# Replacements in an antibody Fv against a bacterial YlxR domain-containing protein

Target, a bacterial YlxR domain-containing protein: MIKNLKIPVRTCIGCQCKKPKKEMIRIIRTPEGKIEIDKTGKKSGRGAYLCGNVECLDIALRKNNLNRSLKQDIPLQTLDELKKAFLKNIGENN

Starting Fv, numbered sequentially along each chain: VH: QVQLVQSGAEVKKPGASVKVSCKASGYTFTNDAINWMRQAPGQGLEWMGWIFPRFGVTTYADKFQGRVTFTLDTSISTAYMELSRLRSDDTAVYYCARKNFFQNPLDYWGQGTLVTVSS VL: DVVMTQSPLSLPVTLGQPASISCRSSQSLRYLPGINNLHWYLQKPGQSPQLLIYLASRRFSGVPDRFSGSGSGTDFTLKISRVEAEDVGVYYCMQTYRYPRTFGQGTKLEIK

Predicted starting complex, target first:
Amino acid sequence: MIKNLKIPVRTCIGCQCKKPKKEMIRIIRTPEGKIEIDKTGKKSGRGAYLCGNVECLDIALRKNNLNRSLKQDIPLQTLDELKKAFLKNIGENN
Amino acid sequence: QVQLVQSGAEVKKPGASVKVSCKASGYTFTNDAINWMRQAPGQGLEWMGWIFPRFGVTTYADKFQGRVTFTLDTSISTAYMELSRLRSDDTAVYYCARKNFFQNPLDYWGQGTLVTVSS
Amino acid sequence: DVVMTQSPLSLPVTLGQPASISCRSSQSLRYLPGINNLHWYLQKPGQSPQLLIYLASRRFSGVPDRFSGSGSGTDFTLKISRVEAEDVGVYYCMQTYRYPRTFGQGTKLEIK
Repeated sequence: MIKNLKIPVRTCIGCQCKKPKKEMIRIIRTPEGKIEIDKTGKKSGRGAYLCGNVECLDIALRKNNLNRSLKQDIPLQTLDELKKAFLKNIGENN
Repeated sequence: QVQLVQSGAEVKKPGASVKVSCKASGYTFTNDAINWMRQAPGQGLEWMGWIFPRFGVTTYADKFQGRVTFTLDTSISTAYMELSRLRSDDTAVYYCARKNFFQNPLDYWGQGTLVTVSS
Repeated sequence: DVVMTQSPLSLPVTLGQPASISCRSSQSLRYLPGINNLHWYLQKPGQSPQLLIYLASRRFSGVPDRFSGSGSGTDFTLKISRVEAEDVGVYYCMQTYRYPRTFGQGTKLEIK
């Protein structure tokens, strides 16, 4: 008999869909206050989740959802760096 | 059953504008985006942009920036595409399609609206 | 822009025989391991496009199992195990990785 496994589900801060968190990209604020992509899903800090598509990132940035989810005003330079890292990760590292 | 129904064919003169409607049914209109594409006679498909009804967020392909506007009437689950300053090479079938954010593709398409621009 | 290149552009096939269509992208479409932002559509004569395969390999609801998709990164293939008369039309690949969304040129499948 195959057991039902509990699959962790998170809400995308862009499109608001609920999906398994392993199908999404996590962005975190570390305890040191740094904003970065959490490739392992295991880093300490406040996390926000996005589907790995440009529409969801675009929505999240334009609606300020990332600032609200991470409870931090994020400087424009950091947002630009995060956007570049996001696109690199979903296109190059997987 | 998800369905997108578009307004009827239009004939326009160069310099005019056209507004195509896309009425959605069978799903929660605010959950998924509407994308717009066109297909010139005998040609392939070209993406024009999209609108997300939940937030009113729009993105236009660079080629159409400044000439195309996407709008909504959420009370009747309808999206609109307006293309201005029409040229003869804007003659095409215009499609709306739903971007399914859960599965990621454009899964359901409208039947298409032929817009003919003739001098 | 991400350029999508299909081959062949014209594909005459005998009924009941297999068919294979290639799509190559100018950039990797890999979203996560095993997940690629590549989709396949069929546009039957006089109709709007209909979704066949999404995320490179996932069959859309109601699509016959003779259709399958494979590939990863930049190289993708649509296969039809046994072509039927209803399969005629133009097949398009489409990427949803970057703006603008782009389509392949199309592959016209005909019964010979």

All structures and outcomes here were computed, and none was measured experimentally.

## Candidate 1

Upon heavy R54T + F55Y, the complex was predicted to form less readily. In the parent, heavy Arg54 lay against target Gln16, while heavy Phe55 covered target Ile59 and Lys63, with a backbone hydrogen bond to the latter. The candidate could not be placed reliably, leaving the cause unclear, and was dropped.

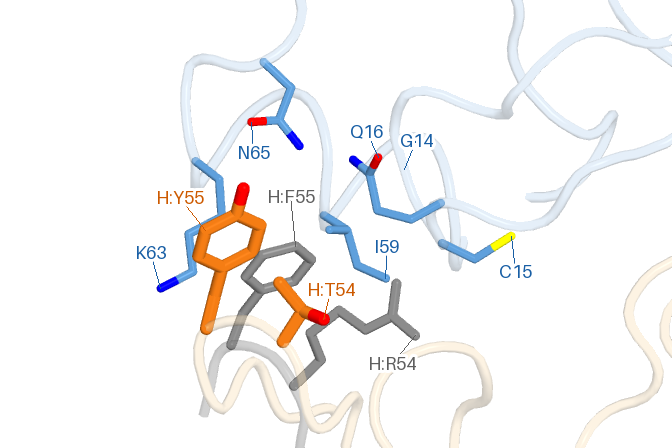
Heavy R54T + F55Y, with old side chains gray, new ones orange, and target residues including Gln16, Ile59 and Lys63 blue. Dashes in these pictures mark polar contacts in a single prediction; the text goes by what most predictions agree on, which may be fewer bonds.

## Candidate 2

When heavy V57G + light R30P went into the binder, predicted affinity fell sharply. Heavy Val57 had rested on target Arg62 and Lys63, and light Arg30 on target Asn94. No dependable complex emerged. Glycine loosens a backbone and proline restricts it, so either could have disturbed its loop.

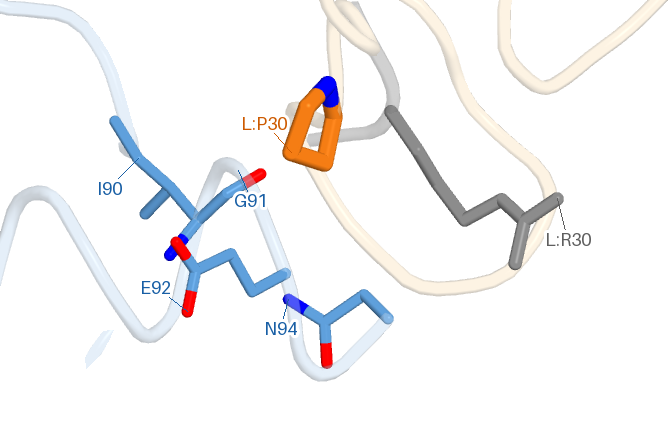
Light R30P, overlaid on the parent's pose, near target Gly91, Glu92 and Asn94.

## Candidate 3

In modelled binding, the heavy K99R variant was severely impaired. Heavy Lys99 had formed a salt bridge with target Glu55. Arginine kept the charge but gave no trustworthy arrangement, suggesting that charge alone was insufficient in this parent.

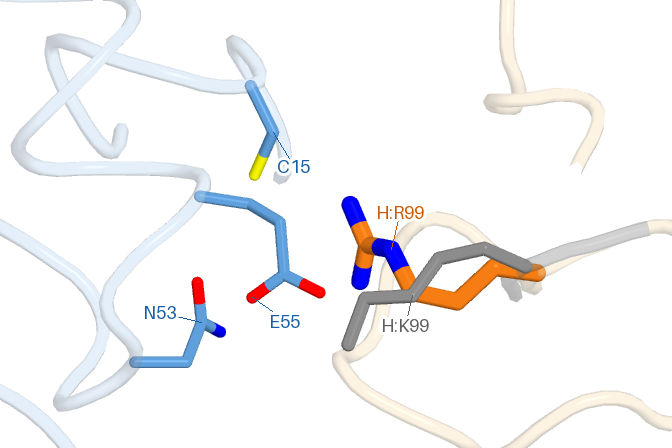
Heavy K99R, overlaid on the parent's pose, near target Cys15, Asn53 and Glu55.

## Candidate 4

Our calculations indicated that light N37R strongly disfavored complex formation. Light Asn37 had only grazed target Gly52. There may have been no room for a long, charged side chain, although the model was too uncertain to show this.

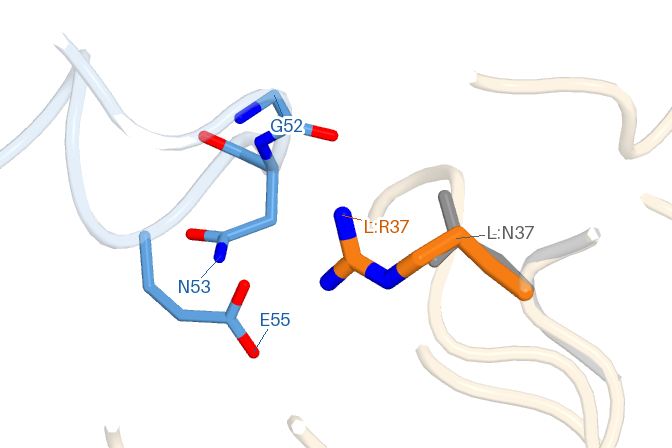
Light N37R, overlaid on the parent's pose, near target Gly52, Asn53 and Glu55.

## Candidate 5

The binder was changed by heavy F102Q, and predicted binding improved. Heavy Phe102 had leaned on target Lys19 and made a backbone hydrogen bond to it. Glutamine kept both contacts, reached target Cys17 and hydrogen-bonded to the target Lys18 backbone, while heavy Thr59 lost its bond to target Asp58. A less bulky side chain may have suited this strand better. This candidate became the parent.

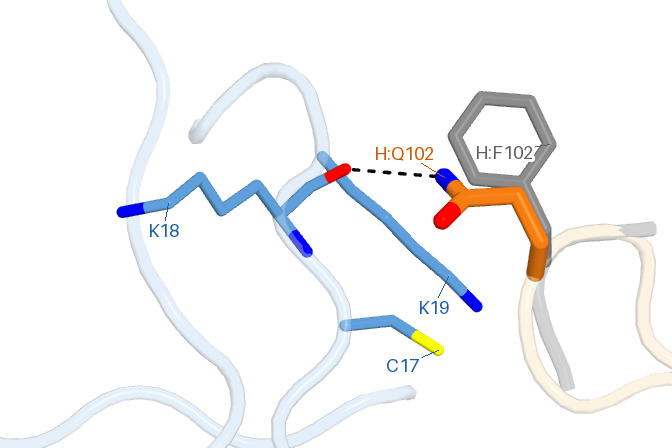
Heavy F102Q beside target Cys17, Lys18 and Lys19.

## Candidate 6

Upon heavy F101K + light L32E, the complex was predicted to form far less readily. Heavy Phe101 had nestled among target Cys15, Glu55, Cys56 and Ile59, and light Leu32 against target Glu23 and Met24. The new contacts were unresolved, but a charge in that largely nonpolar patch or an acid beside target Glu23 could each have been costly.

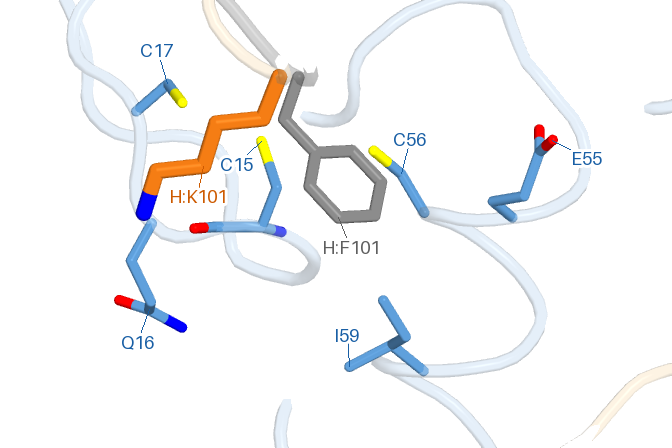
Heavy F101K, overlaid on the parent's pose, among target Cys15, Glu55, Cys56 and Ile59.

## Candidate 7

With light Y99D + R101Y in the binder, computed affinity fell steeply. Light Tyr99 had covered target Val54, Glu55 and Asp58, hydrogen-bonding to the last, and light Arg101 had paired with target Glu55. No reliable placement was found. Adding an acid while removing a base plausibly caused repulsion from this acidic helix.

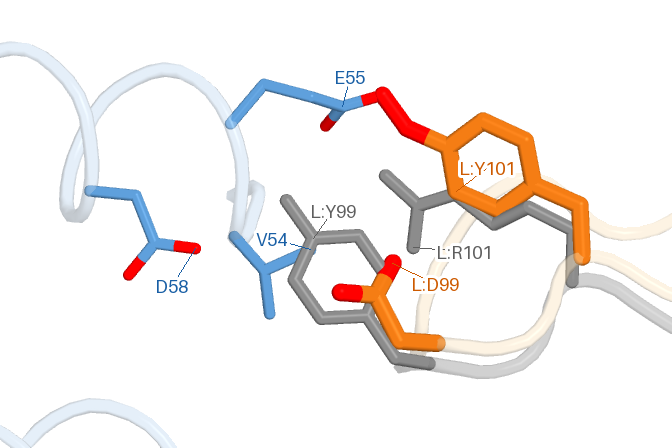
Light Y99D + R101Y facing target Val54, Glu55 and Asp58.

## Candidate 8

In predicted binding, the light Y97V variant was essentially unchanged. Valine met target Ile90 as tyrosine had, so the ring appeared dispensable. The parent kept light Tyr97.

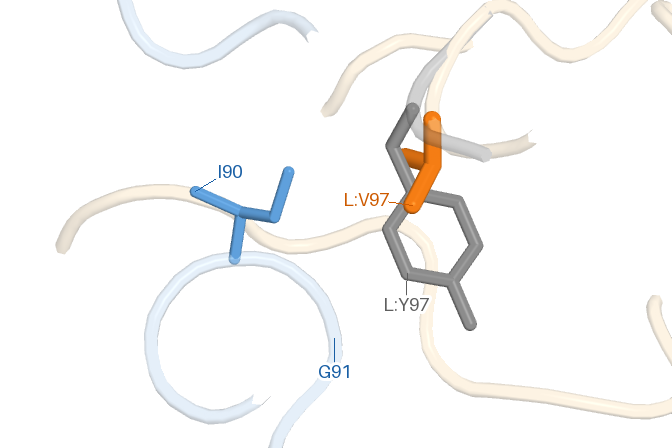
Light Y97V beside target Ile90 and Gly91.

## Candidate 9

Our calculations indicated that light Y31V + Y97V favored complex formation. Light Val31 gave up tyrosine's hydrogen bond to the target Glu23 backbone but still touched target Gly52, and both valines met target Ile90. Light Ser28 and Arg30 gained contacts with target Gly91, and light Arg98 bonded to the target Ile90 backbone.

Since light Y97V alone had been neutral, the gain pointed to light Y31V, at least in this pairing, perhaps because its loop could settle closer. Both replacements were carried forward.

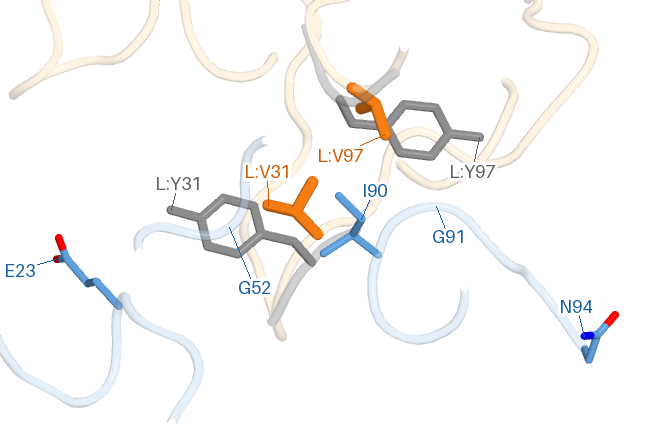
Light Y31V + Y97V near target Glu23, Gly52, Ile90 and Gly91.

## Candidate 10

The binder was changed by heavy R54N + F55Y, with no net effect on predicted binding. Heavy Arg54 had only brushed target Cys15 and Gln16, so asparagine's lack of a stable contact probably cost little. Heavy Tyr55 stayed against target Lys63 without the backbone bond or the target Ile59 contact, and heavy Thr59 lost its bond to target Arg62. Neither replacement was kept.

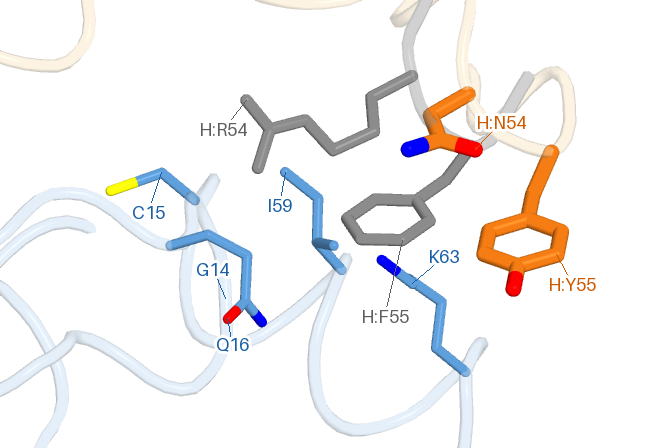
Heavy R54N + F55Y near target Cys15, Gln16, Ile59 and Lys63.

## Candidate 11

Upon heavy K99P + light R101Y, the modelled complex formed much less readily. Both salt bridges to target Glu55 disappeared. Heavy Pro99 scarcely reached it, although light Tyr101 hydrogen-bonded to it and lay against target Val54. Leaving the carboxylate without either positive partner was a likely cost, and proline may also have distorted heavy CDR3.

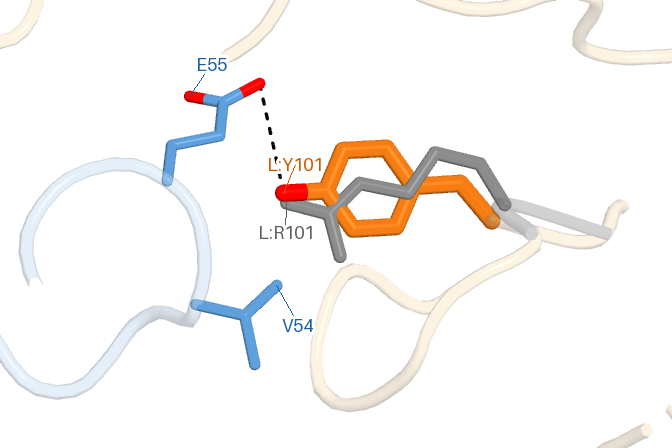
Light R101Y beside target Val54 and Glu55.

## Candidate 12

When light S28G + L32V were introduced, predicted affinity held. Light Gly28 lost serine's backbone bond to target Gly91 and its contact with target Glu92. Light Val32 kept target Glu23 and Met24 but fell short of Ile25, and light Arg98 stopped packing against target Ile90. These contacts seemed expendable, and the parent stayed.

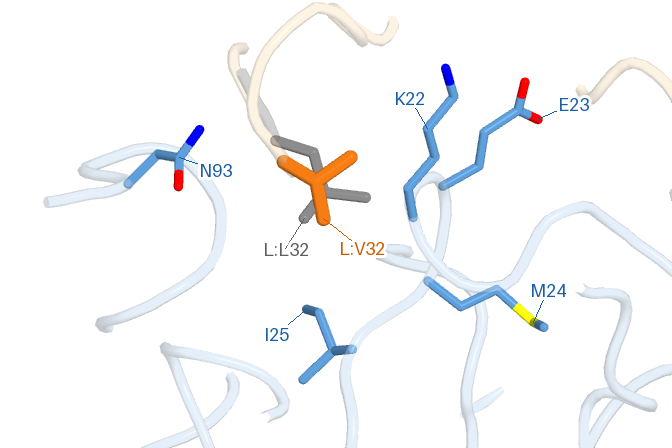
Light L32V near target Glu23, Met24 and Ile25.

## Candidate 13

In computed binding, the heavy F55Y + light R101F variant was improved. Light Phe101 traded a salt bridge for packing against target Val54 and Glu55, while heavy Lys99 lost its packing on that glutamate but kept its salt bridge. Heavy Tyr55 still covered target Ile59 and Lys63, without the backbone bond, and heavy Arg54 gained a bond to the target Cys15 backbone.

One positive partner for target Glu55 may have sufficed, with a ring usefully shielding the adjacent valine, but neither replacement was tested alone. Both passed into the new parent.

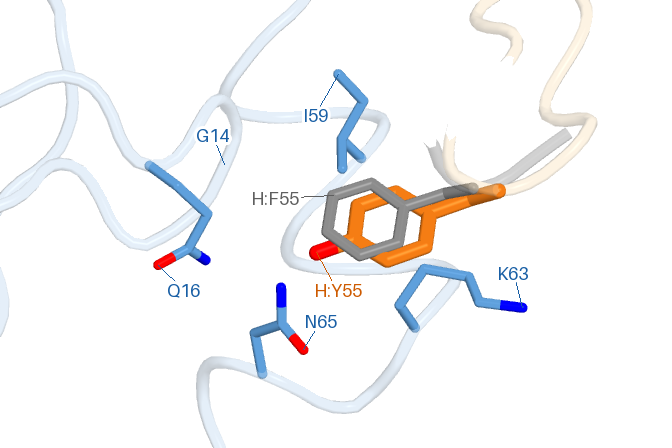
Heavy F55Y near target Gln16, Ile59 and Lys63.

## Candidate 14

Our calculations indicated that heavy Y55F + K99R was neutral toward complex formation. Heavy Phe55 packed as tyrosine had, and heavy Arg99 kept the bridge to target Glu55. Heavy Asn104 and light Asn37 gained bonds to target Asn53, perhaps offsetting contacts lost at target Cys15, Lys19 and Ile59. Unlike in candidate 3, arginine was tolerated, possibly because light Arg101 no longer crowded the same glutamate. The parent was retained.

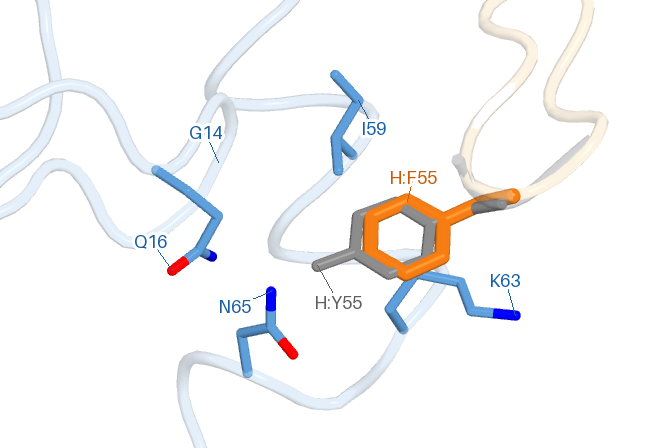
Heavy Y55F near target Gln16, Ile59 and Lys63.

## Candidate 15

The binder was changed by light V31Y, and predicted binding weakened. Tyrosine added target Ile25 and Phe86 to valine's contacts with Gly52 and Ile90. However, light Ser28 left target Gly91, and light Arg98 lost its bond to the target Ile90 backbone. The ring probably propped the light loops away, and valine stayed.

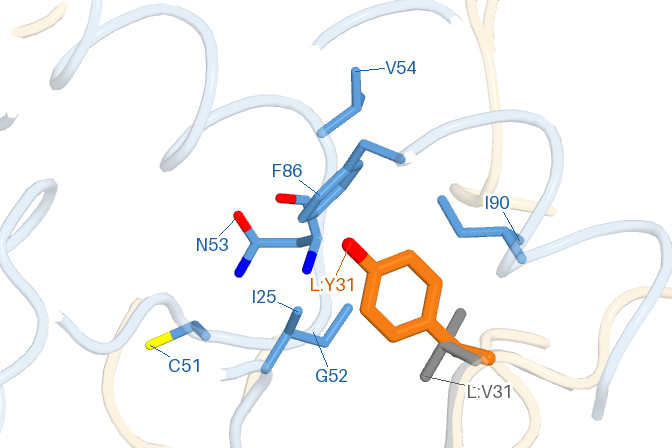
Light V31Y among target Ile25, Gly52, Phe86 and Ile90.

## Candidate 16

Upon heavy Q102P + light I35R, the complex was expected to form far less readily. Heavy Pro102 lost the bond to target Lys18 and the packing against Lys19. Light Ile35 had rested on target Glu23, whereas arginine sat near the like charge of target Lys19, and light CDR1 lost contacts with target Gly52 and Gly91. Repulsion, proline's rigidity or both could have been responsible.

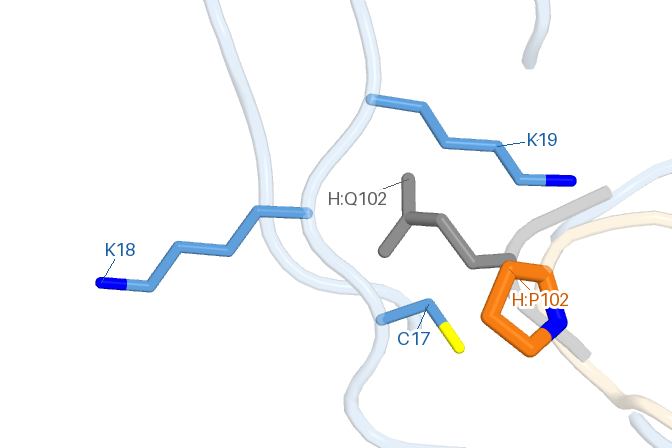
Heavy Q102P beside target Cys17, Lys18 and Lys19.

## Candidate 17

When heavy Q102V went in, predicted affinity held. Valine kept only the target Cys17 contact, losing the hydrogen bonds to target Lys18 and Lys19, while nearby heavy contacts shuffled. Glutamine's earlier advantage may therefore have owed more to removing phenylalanine than to hydrogen bonding. The parent kept glutamine.

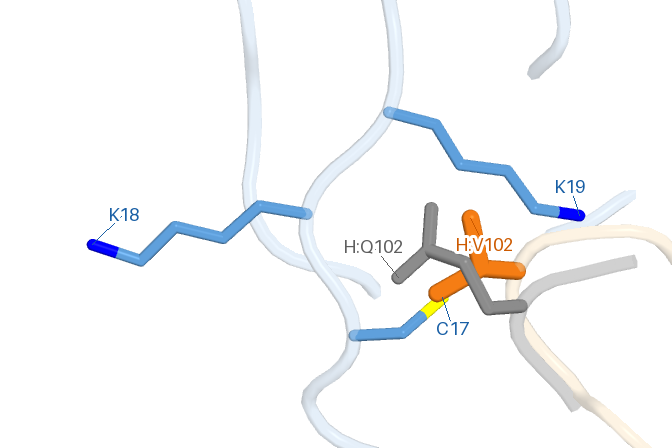
Heavy Q102V beside target Cys17, Lys18 and Lys19.

## Candidate 18

In modelled binding, the light S28Q variant was about unchanged. Glutamine lay against target Gly91 as serine had, apparently gaining nothing from its length, and was not kept.

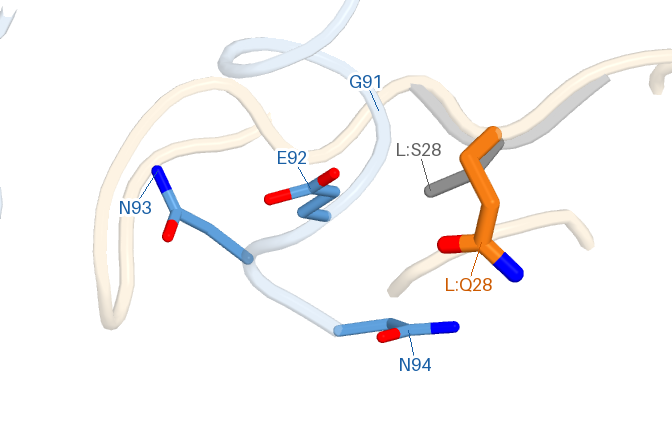
Light S28Q near target Gly91, Glu92, Asn93 and Asn94.

## What the predictions favored

The best design was candidate 13, carrying heavy F55Y + F102Q and light Y31V + Y97V + R101F. It had a confidently modelled interface and was predicted to bind far better than the start.

Its sequence: VH: QVQLVQSGAEVKKPGASVKVSCKASGYTFTNDAINWMRQAPGQGLEWMGWIFPRYGVTTYADKFQGRVTFTLDTSISTAYMELSRLRSDDTAVYYCARKNFQQNPLDYWGQGTLVTVSS VL: DVVMTQSPLSLPVTLGQPASISCRSSQSLRVLPGINNLHWYLQKPGQSPQLLIYLASRRFSGVPDRFSGSGSGTDFTLKISRVEAEDVGVYYCMQTVRYPFTFGQGTKLEIK

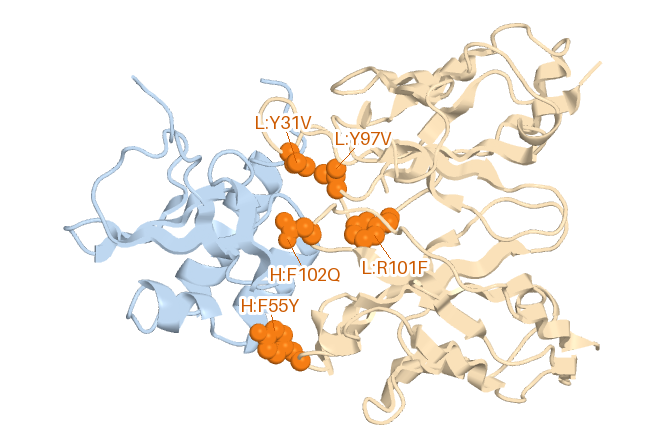
The final complex, with the target pale blue, the binder pale orange and side chains differing from the start as orange spheres.

The predictions favored one positive partner for target Glu55, heavy Lys99, with aromatic residues along the same helix. Heavy Trp50, Phe52, Tyr55 and Phe101 gathered around target Ile59, while light Tyr99 and Phe101 covered target Val54. Elsewhere, smaller side chains did well: valine at light 31 against target Gly52 and Ile90, and glutamine or valine at heavy 102 beside target Cys17. Light 28 and 97 were permissive.

The models disfavored aromatic rings at light 31 and heavy 102 and arginine at light 37, while arginine at heavy 99 depended on its surroundings. On the weaker evidence of paired replacements, they also argued against charge at heavy 101, acids facing target Glu23 or Asp58, a base near target Lys19, leaving target Glu55 unpaired, glycine at heavy 57, and proline in the contacting loop positions tried.